Antibody Fv designs against a COX assembly protein homolog from Oscarella lobularis

A phenylalanine on a helix, with a glutamine beside it and an acidic patch some way off, marks the site addressed here on COX assembly mitochondrial protein homolog isoform X2 from the sponge Oscarella lobularis. The binder is an antibody Fv. All structures and outcomes come from computational prediction, and real molecules may behave differently.

The target sequence, which may be one domain of the protein: MSVVLPDGKLRRVEEDVLIPKIMREEAMKRCDKHVQAFIECCKGRTVTMAFKCRKENKDMKNCLVTNFQDPALFEECKKRYLNDREAFQEKHRNQNS

The starting Fv: VH: EVQLVQSGPEVKKPGASIKVSCRASGYTFTKDYITWVRQAPGQGLEWMGWILLSSGMSNSAQKFQGRVTMTTDTSTSTAYMEVRSLRSDDTAVYYCARGDPSSGTYISYLYWGQGTLVTVSS VL: DIVMTQSPLSLPVTLGQPASISCRSSRGLLSFLGVIFLNWFQQRPGQSPRRLIHNGSNRDSGVPDRFSGSGSRTDFTLKISRVEAEDVGVYYCMQSRPSSSTFGQGTKVEIK

Here is the predicted structure of the unmutated complex.
């Protein structure tokens, strides 16, 4: 891990993988009602019975997909990610000085 | 009925700035983005960025960072886009577009303004 | 930025015949949740653009079913099953990753 980017710039893996993982976590939180409704519907059912929870699955997926595409959520998650990256870089600089 | 009404055409000299307005009327929802897109004469569409009307949060394409400012007036549901240090290659029709969450994305481009021609010439 | 490349750039068509437009992205547009960050727009002569397709293949409300989108990862296609006179215009693909968006160059469709 020797590449250090200018402040505010993202590597491809940060933009394509790391920040989207944070977004998925936040989308799950925003969609908790739908996620819980799907889980409750699936309790005590086999995988073949998941057809009976098709509406709940669709509602959950629609909520997650909508939030995962949200540019404001991306900016919020990017800010959080960059703050954590800055703290890591500051610790590294102090260790080397 | 959702409408986006933009300010009228303008002629500017290089080095000046331009502020285009986009007034949204009709339906208001909890998240409402205005997206800016421009089109130089005879050319294709170019994405410029977005602003979230409720908070004023915005982002712009890298090429415009540093000289484009997007703002909002929430009391009138109006978005503004300012381009500073105008050059002749900024001559374009500038469009605003509005999203609708029911379309499966927050920025859905369902409603478009009529366009604002900005001509930059010496 | 992600580069979106369309072909052909000019597409003369015969009324009633099918038409197909290709779009290629420089980076994959499929996300974790199966979201496809690919959209198609139509701009008729003298008009503002109109979105036709989102999420790769989902038609927007009011878009005729003769328009369909398909494709995966980096290669996408817009098809018009039977071209009508009102379909004349320029068609754009657009990638819509939350970080930024990019239009393709456009494909001009005209009746021969």

Numbering is sequential along each chain. Binder residues are marked heavy-chain or light-chain, and unmarked residues belong to the target. At the outset, the heavy chain covers the stretch from Thr66 to Glu75. The light chain lies over Phe68 and Gln69 and extends to the acidic pair Glu15 and Asp16. Each candidate is built from the running best, initially the starting Fv, and compared with it.

(1) The first candidate combines heavy-chain Y33P with light-chain S99T. The tyrosine, in CDR-H1, rests against Pro71 and Ala72 and hydrogen bonds to Asp70 and the Ala72 backbone. The serine, in CDR-L3, hydrogen bonds to Glu15 and touches Phe74. Predicted binding is about the same, and the running best stands. Threonine keeps the serine's contacts and adds packing against Glu15, whereas proline only grazes Pro71. The tyrosine's hydrogen bonds may matter less than they appear to, or the threonine may offset their loss.

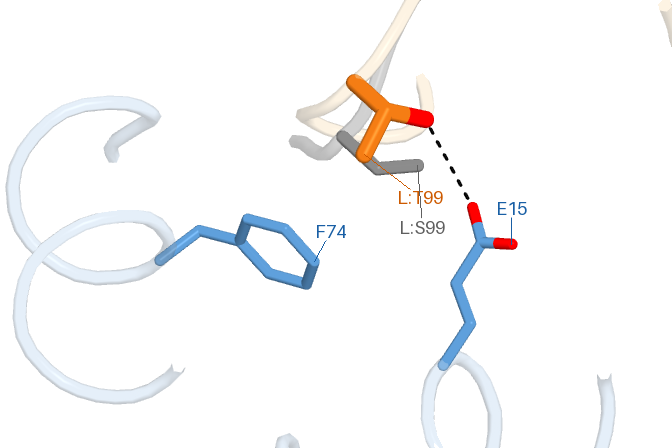
Light-chain S99T beside Glu15 and Phe74, with the old side chain in gray, the new one in orange and target residues in blue. The close-ups each come from a single predicted structure, whose polar contacts are dashed; the description keeps to bonds found in a majority of the models.

(2) Light-chain R27Y and S99M come next. The CDR-L1 arginine forms salt bridges with Glu15 and Asp16 but also lies against the like-charged Arg12, and the serine contacts Glu15 and Phe74. This candidate is predicted to bind about as well as the running best and is not kept. Tyrosine stays against Arg12 and hydrogen bonds to Asp16, while methionine lies along Leu10, Glu15 and Phe74. Relief from charge repulsion and added packing plausibly balance the lost salt bridges.

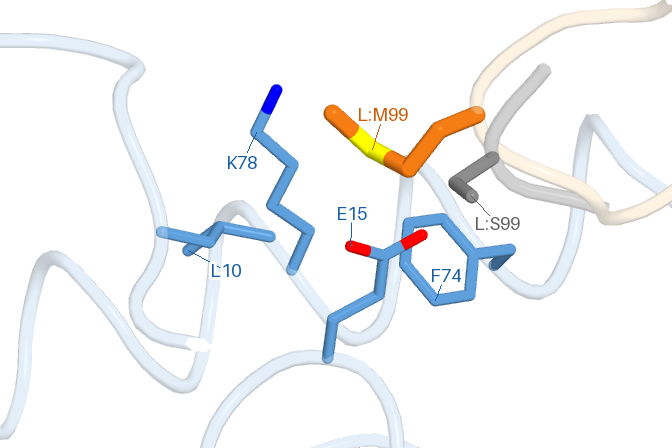
Light-chain S99M with Leu10, Glu15, Phe74 and Lys78.

(3) Heavy-chain Y33S, L52I and G104D accompany light-chain S31T. The tyrosine engages Asp70, Pro71 and Ala72, and the CDR-H2 leucine just reaches Ala72. The CDR-H3 glycine hydrogen bonds to Gln69 through its backbone, and the serine touches Phe68. The result is predicted to bind worse and is set aside. Aspartate gains a salt bridge to the target's Lys33, and isoleucine meets Ala72 and Glu75. However, the backbone bond to Gln69 disappears, the new serine hardly reaches Pro71, and threonine has no stable partner. The peripheral salt bridge apparently cannot make up for looser contact at the center.

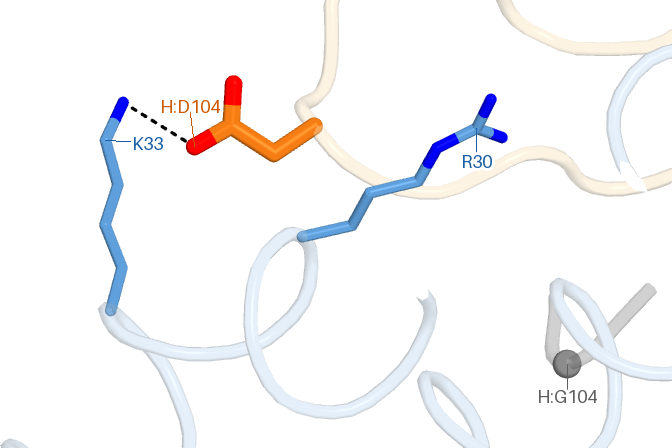
Heavy-chain G104D near Arg30 and Lys33, with the old binder overlaid on the new pose.

(4) This candidate pairs heavy-chain S103T with light-chain V35I. The CDR-H3 serine makes no lasting target contact, while the CDR-L1 valine sits against Val65 and Gln69. The pair is predicted to bind better, and both changes enter the running best. Threonine also stays clear of the target. Isoleucine, one carbon larger than valine, keeps the earlier partners and reaches Phe68. Fuller hydrophobic packing is the likely explanation, although the two changes are not tested apart.

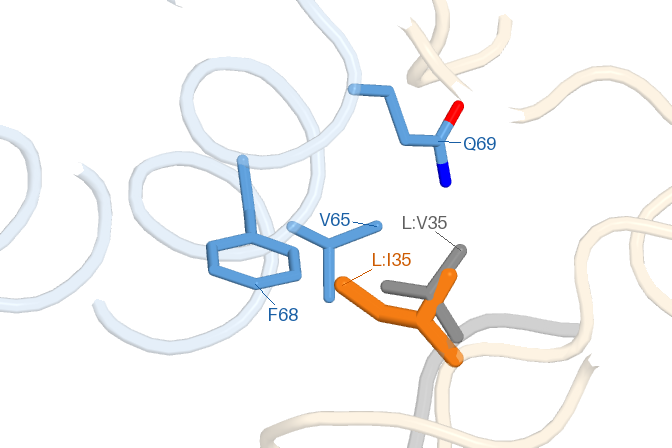
Light-chain V35I with Val65, Phe68 and Gln69.

(5) Light-chain L33W alters a CDR-L1 leucine that, in the running best, touches Leu64. The Fv is predicted to bind better with it, so the tryptophan is carried forward. Its indole spans Arg24, Ala27 and Met28 on one helix and Leu64 and Phe68 on another. Light-chain Phe32 also gains contact with Pro20, and heavy-chain Asn59 hydrogen bonds to Glu75. Here the gain belongs to one change, probably because the broad ring covers a largely nonpolar surface that leucine only partly reaches.

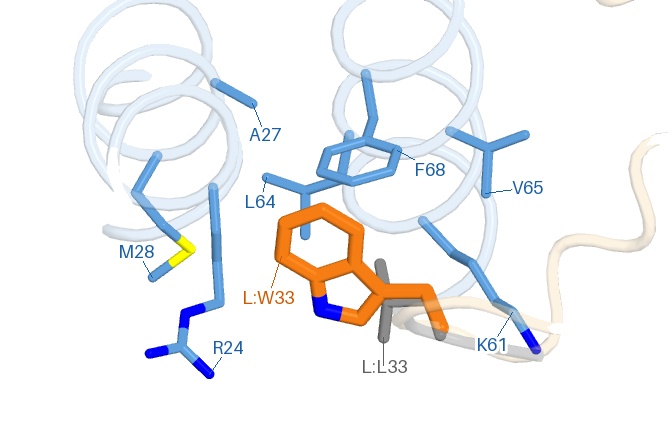
Light-chain L33W among Arg24, Ala27, Met28, Lys61, Leu64, Val65 and Phe68.

(6) Light-chain F37W and R97L replace a CDR-L1 phenylalanine lying on Phe68 and Gln69 and a CDR-L3 arginine salt-bridged to Asp16. Together they give a candidate that is predicted to bind worse, leaving the running best unchanged. Tryptophan keeps both of the phenylalanine's partners, but leucine finds none, and light-chain Arg27 loses its contacts with Arg12 and Glu15. A weaker hold on the acidic patch is the likelier cause, though the larger ring could contribute.

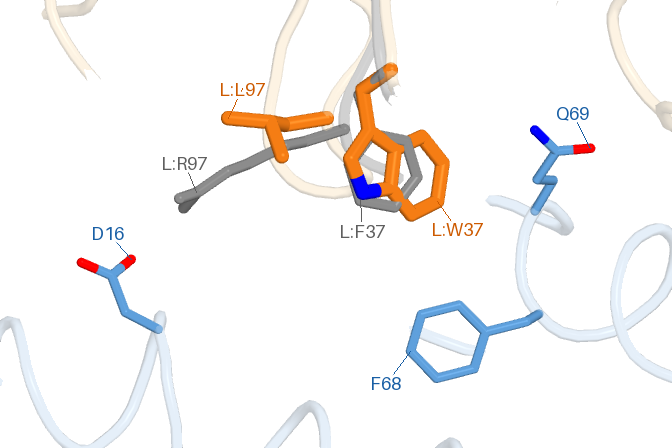
Light-chain F37W and R97L with Asp16, Phe68 and Gln69.

(7) Heavy-chain W50I joins light-chain F32M, R97Y and S99Q. The CDR-H2 tryptophan rests on Pro71 and Glu75, and the phenylalanine on Pro20, Lys21, Arg24 and Phe68. The arginine pairs with Asp16, and the serine touches Phe74. This combination is predicted to bind far worse and is dropped. No reliable binding arrangement emerges, so new contacts cannot be described. Disturbing several parts of the interface at once may leave too little to orient the Fv.

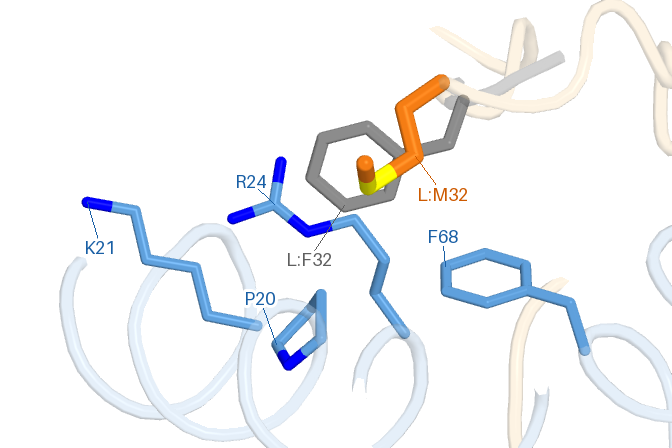
Light-chain F32M, overlaid on the earlier design's pose, with Pro20, Lys21, Arg24 and Phe68.

(8) Heavy-chain W50M and N59Y are combined with light-chain R97E and S99M. The tryptophan covers Pro71 and Glu75, the asparagine hydrogen bonds to Glu75, and the arginine and serine meet Asp16 and Phe74, respectively. Again the candidate is predicted to bind far worse and is not retained. Its placement is too uncertain to show contacts, although glutamate would be expected to repel Asp16. Both this candidate and the preceding one replace heavy-chain Trp50 and light-chain Arg97, which casts suspicion on those losses without isolating either.

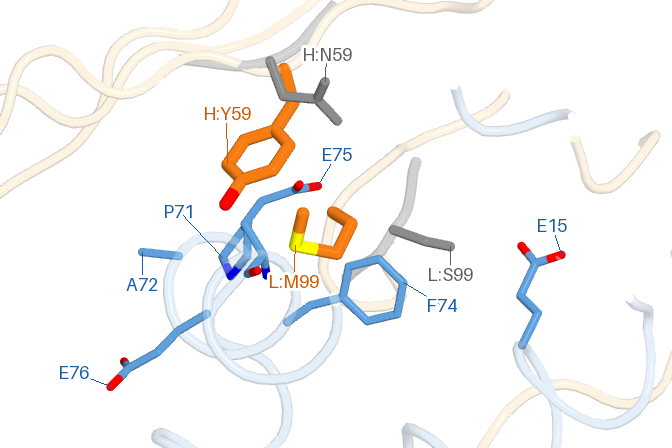
Heavy-chain N59Y and light-chain S99M, overlaid on the earlier design's pose, with Glu15, Pro71, Ala72, Phe74, Glu75 and Glu76.

(9) Heavy-chain T105S and I107L come with light-chain L30Q and S31F. In CDR-H3, the threonine touches Gln69 and the isoleucine touches Pro71. In CDR-L1, the leucine has no regular partner and the serine only brushes Phe68. The candidate is predicted to bind better and becomes the running best, with all four changes. The new phenylalanine bridges Pro20 and Phe68, serine hydrogen bonds to Gln69, leucine stays on Pro71, and glutamine remains free. Light-chain Arg97 adds a hydrogen bond to the Glu15 backbone, while a few packing contacts elsewhere lapse. The added ring and hydrogen bonds are plausible contributors, but their shares are unknown.

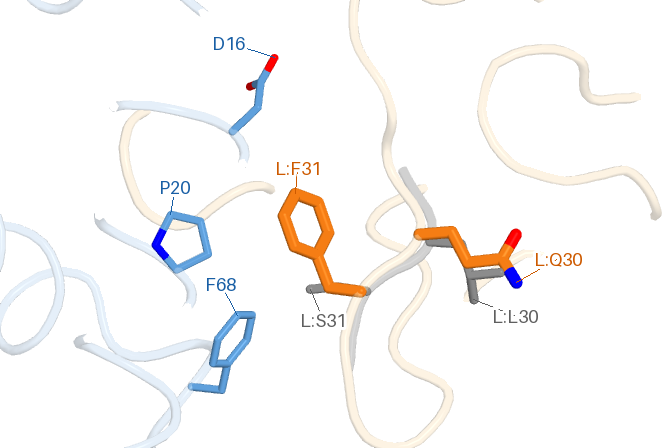
Light-chain S31F and L30Q near Asp16, Pro20 and Phe68.

(10) Light-chain W33Y exchanges the tryptophan spanning Arg24, Ala27, Met28, Leu64 and Phe68 for another aromatic residue. With tyrosine the Fv is predicted to bind worse, so tryptophan stays. The smaller ring retains only Leu64. Nearby, light-chain Phe32 leaves Pro20 and Lys21, and light-chain Phe37 leaves Phe68. Aromatic character alone seems insufficient: like leucine before it, tyrosine fails to bridge the two helices.

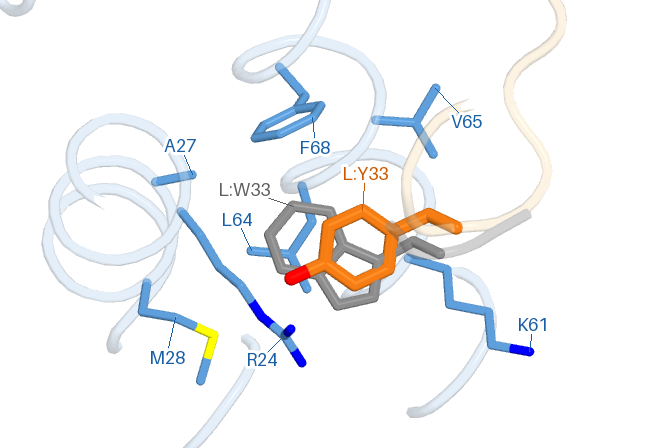
Light-chain W33Y among Arg24, Ala27, Met28, Lys61, Leu64, Val65 and Phe68.

(11) Light-chain F31S, F32Y, W33M and I35V all fall in CDR-L1. Every one of the old residues touches Phe68. In addition, the phenylalanines meet Pro20, the tryptophan reaches across to Ala27 and Met28, and the isoleucine contacts Val65. This Fv is predicted to bind far worse and is discarded. Serine and tyrosine still touch Phe68 but miss Pro20, methionine reaches only Leu64 and Val65, and valine trades Phe68 for Gln69. The loop's diminished coverage of the helix bearing Pro20 and Met28 probably explains much of the decline.

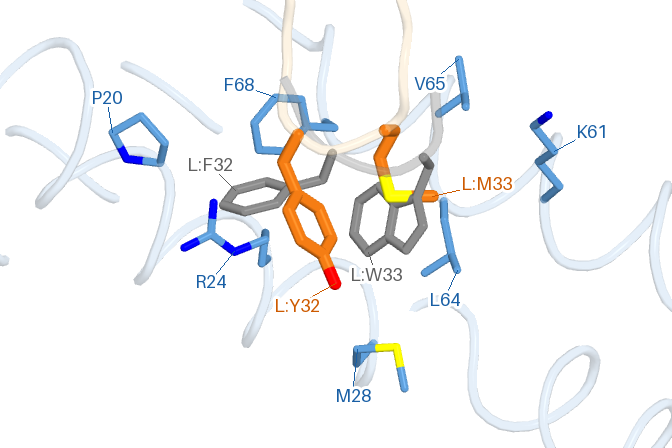
Light-chain W33M and F32Y with Pro20, Arg24, Met28, Lys61, Leu64, Val65 and Phe68.

(12) The changes here are light-chain R27K, F31L, F37R and S99G. The arginine pairs with Glu15 and Asp16, the first phenylalanine bridges Pro20 and Phe68, the second covers Phe68 and Gln69, and the serine touches Phe74. The set is predicted to bind far worse, and the running best holds. Lysine pairs only with Asp16 and remains near Arg12. Leucine loses Pro20, the new arginine hydrogen bonds to Gln69 but leaves Phe68, and glycine makes only slight contact. Since the second candidate tolerates changes at light-chain positions 27 and 99, the loss of the rings is the stronger suspect.

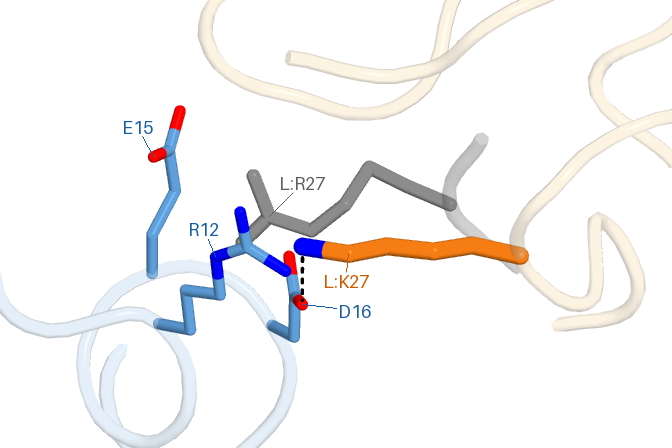
Light-chain R27K with Arg12, Glu15 and Asp16.

(13) Heavy-chain M57Y is tried with light-chain F31Y, F37L and R97N. The CDR-H2 methionine lies on Ala72 and Glu75. The phenylalanines both meet Phe68, one also touching Pro20 and the other Gln69, and the arginine holds Asp16 and the Glu15 backbone. Compared with the running best, the candidate is predicted to bind far worse, and it goes no further. The heavy-chain tyrosine preserves the methionine's contacts. In the light chain, tyrosine misses Pro20, leucine misses Phe68, and asparagine has no consistent partner. Losses on the nonpolar surface and at the acidic patch likely add together.

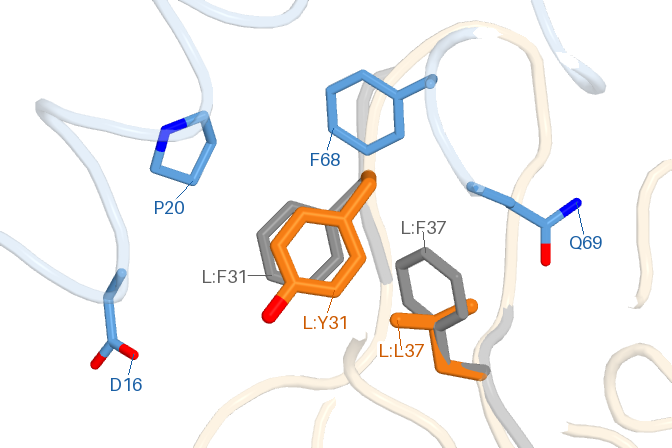
Light-chain F31Y and F37L with Asp16, Pro20, Phe68 and Gln69.

(14) Light-chain F37L and R97G replace the ring on Phe68 and Gln69 and the arginine bound to Glu15 and Asp16. The Fv is predicted to bind worse, and neither change is adopted. Leucine again touches only Gln69, and glycine offers nothing to the acidic pair. Either loss could be responsible. The decline is milder than for the preceding candidate, hinting that the additional changes there, perhaps light-chain F31Y, carry their own cost.

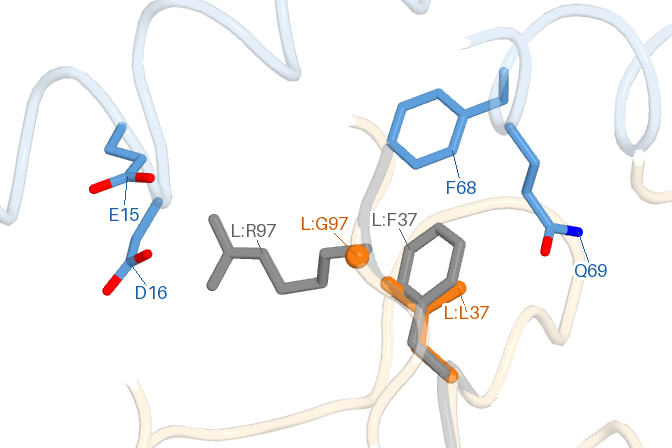
Light-chain F37L and R97G with Glu15, Asp16, Phe68 and Gln69.

(15) Light-chain F32A shortens a side chain that contacts Pro20, Lys21, Arg24 and Phe68. Predicted binding is essentially unchanged, and the running best keeps its phenylalanine. Alanine touches only Arg24, so the contacts do not explain the result. Possibly the flanking rings already provide enough cover.

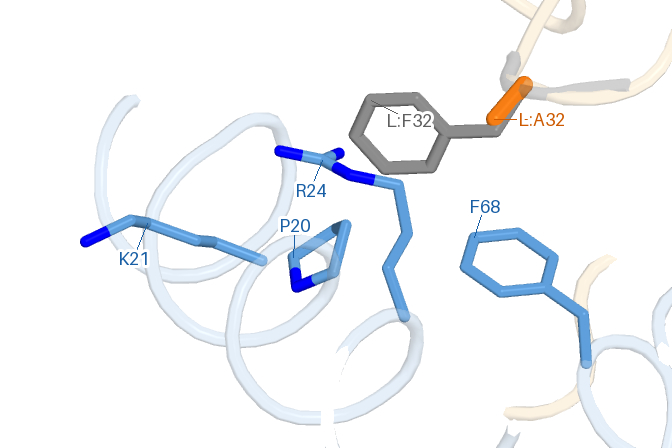
Light-chain F32A with Pro20, Lys21, Arg24 and Phe68.

The best design overall is the ninth candidate, which carries heavy-chain S103T, T105S and I107L and light-chain L30Q, S31F, L33W and V35I. It is predicted to bind far better than the starting Fv, and its interface is modelled with confidence.

Its sequence: VH: EVQLVQSGPEVKKPGASIKVSCRASGYTFTKDYITWVRQAPGQGLEWMGWILLSSGMSNSAQKFQGRVTMTTDTSTSTAYMEVRSLRSDDTAVYYCARGDPSTGSYLSYLYWGQGTLVTVSS VL: DIVMTQSPLSLPVTLGQPASISCRSSRGLQFFWGIIFLNWFQQRPGQSPRRLIHNGSNRDSGVPDRFSGSGSRTDFTLKISRVEAEDVGVYYCMQSRPSSSTFGQGTKVEIK

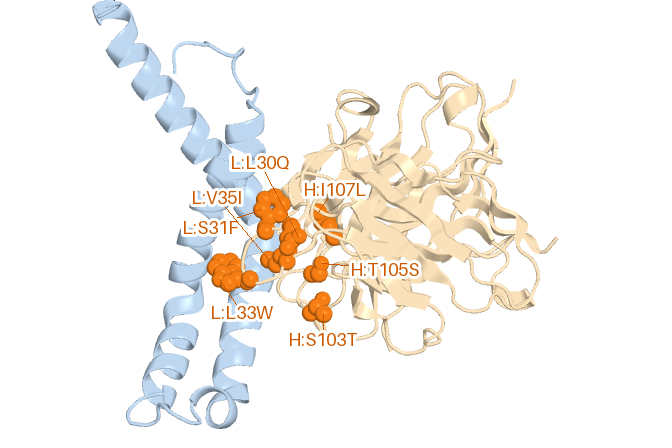
The final complex, with the target in pale blue, the binder in pale orange and side chains that differ from the start as orange spheres.

For this target, the predictions favor large nonpolar side chains around Phe68. The clearest case is tryptophan at light-chain position 33, which bridges two helices where leucine and tyrosine fall short. Phenylalanines at light-chain positions 31 and 37 and isoleucine at 35 complete that cover, though each is tested only alongside other changes. At the acidic patch, the predictions favor light-chain Arg97: every candidate lacking it is predicted to bind worse, although all of them also alter a ring. On the heavy-chain side, the favored design places Trp50, Tyr106 and Leu107 against Pro71 and a small hydrogen-bonding side chain at position 105 against Gln69.

There appears to be more latitude at light-chain positions 27, 32 and 99 and heavy-chain position 33, even where the original residue looks well connected. The predictions argue against shrinking light-chain Trp33, removing the positive charge at light-chain position 97, and giving up several central contacts at once, even in exchange for a salt bridge at the rim.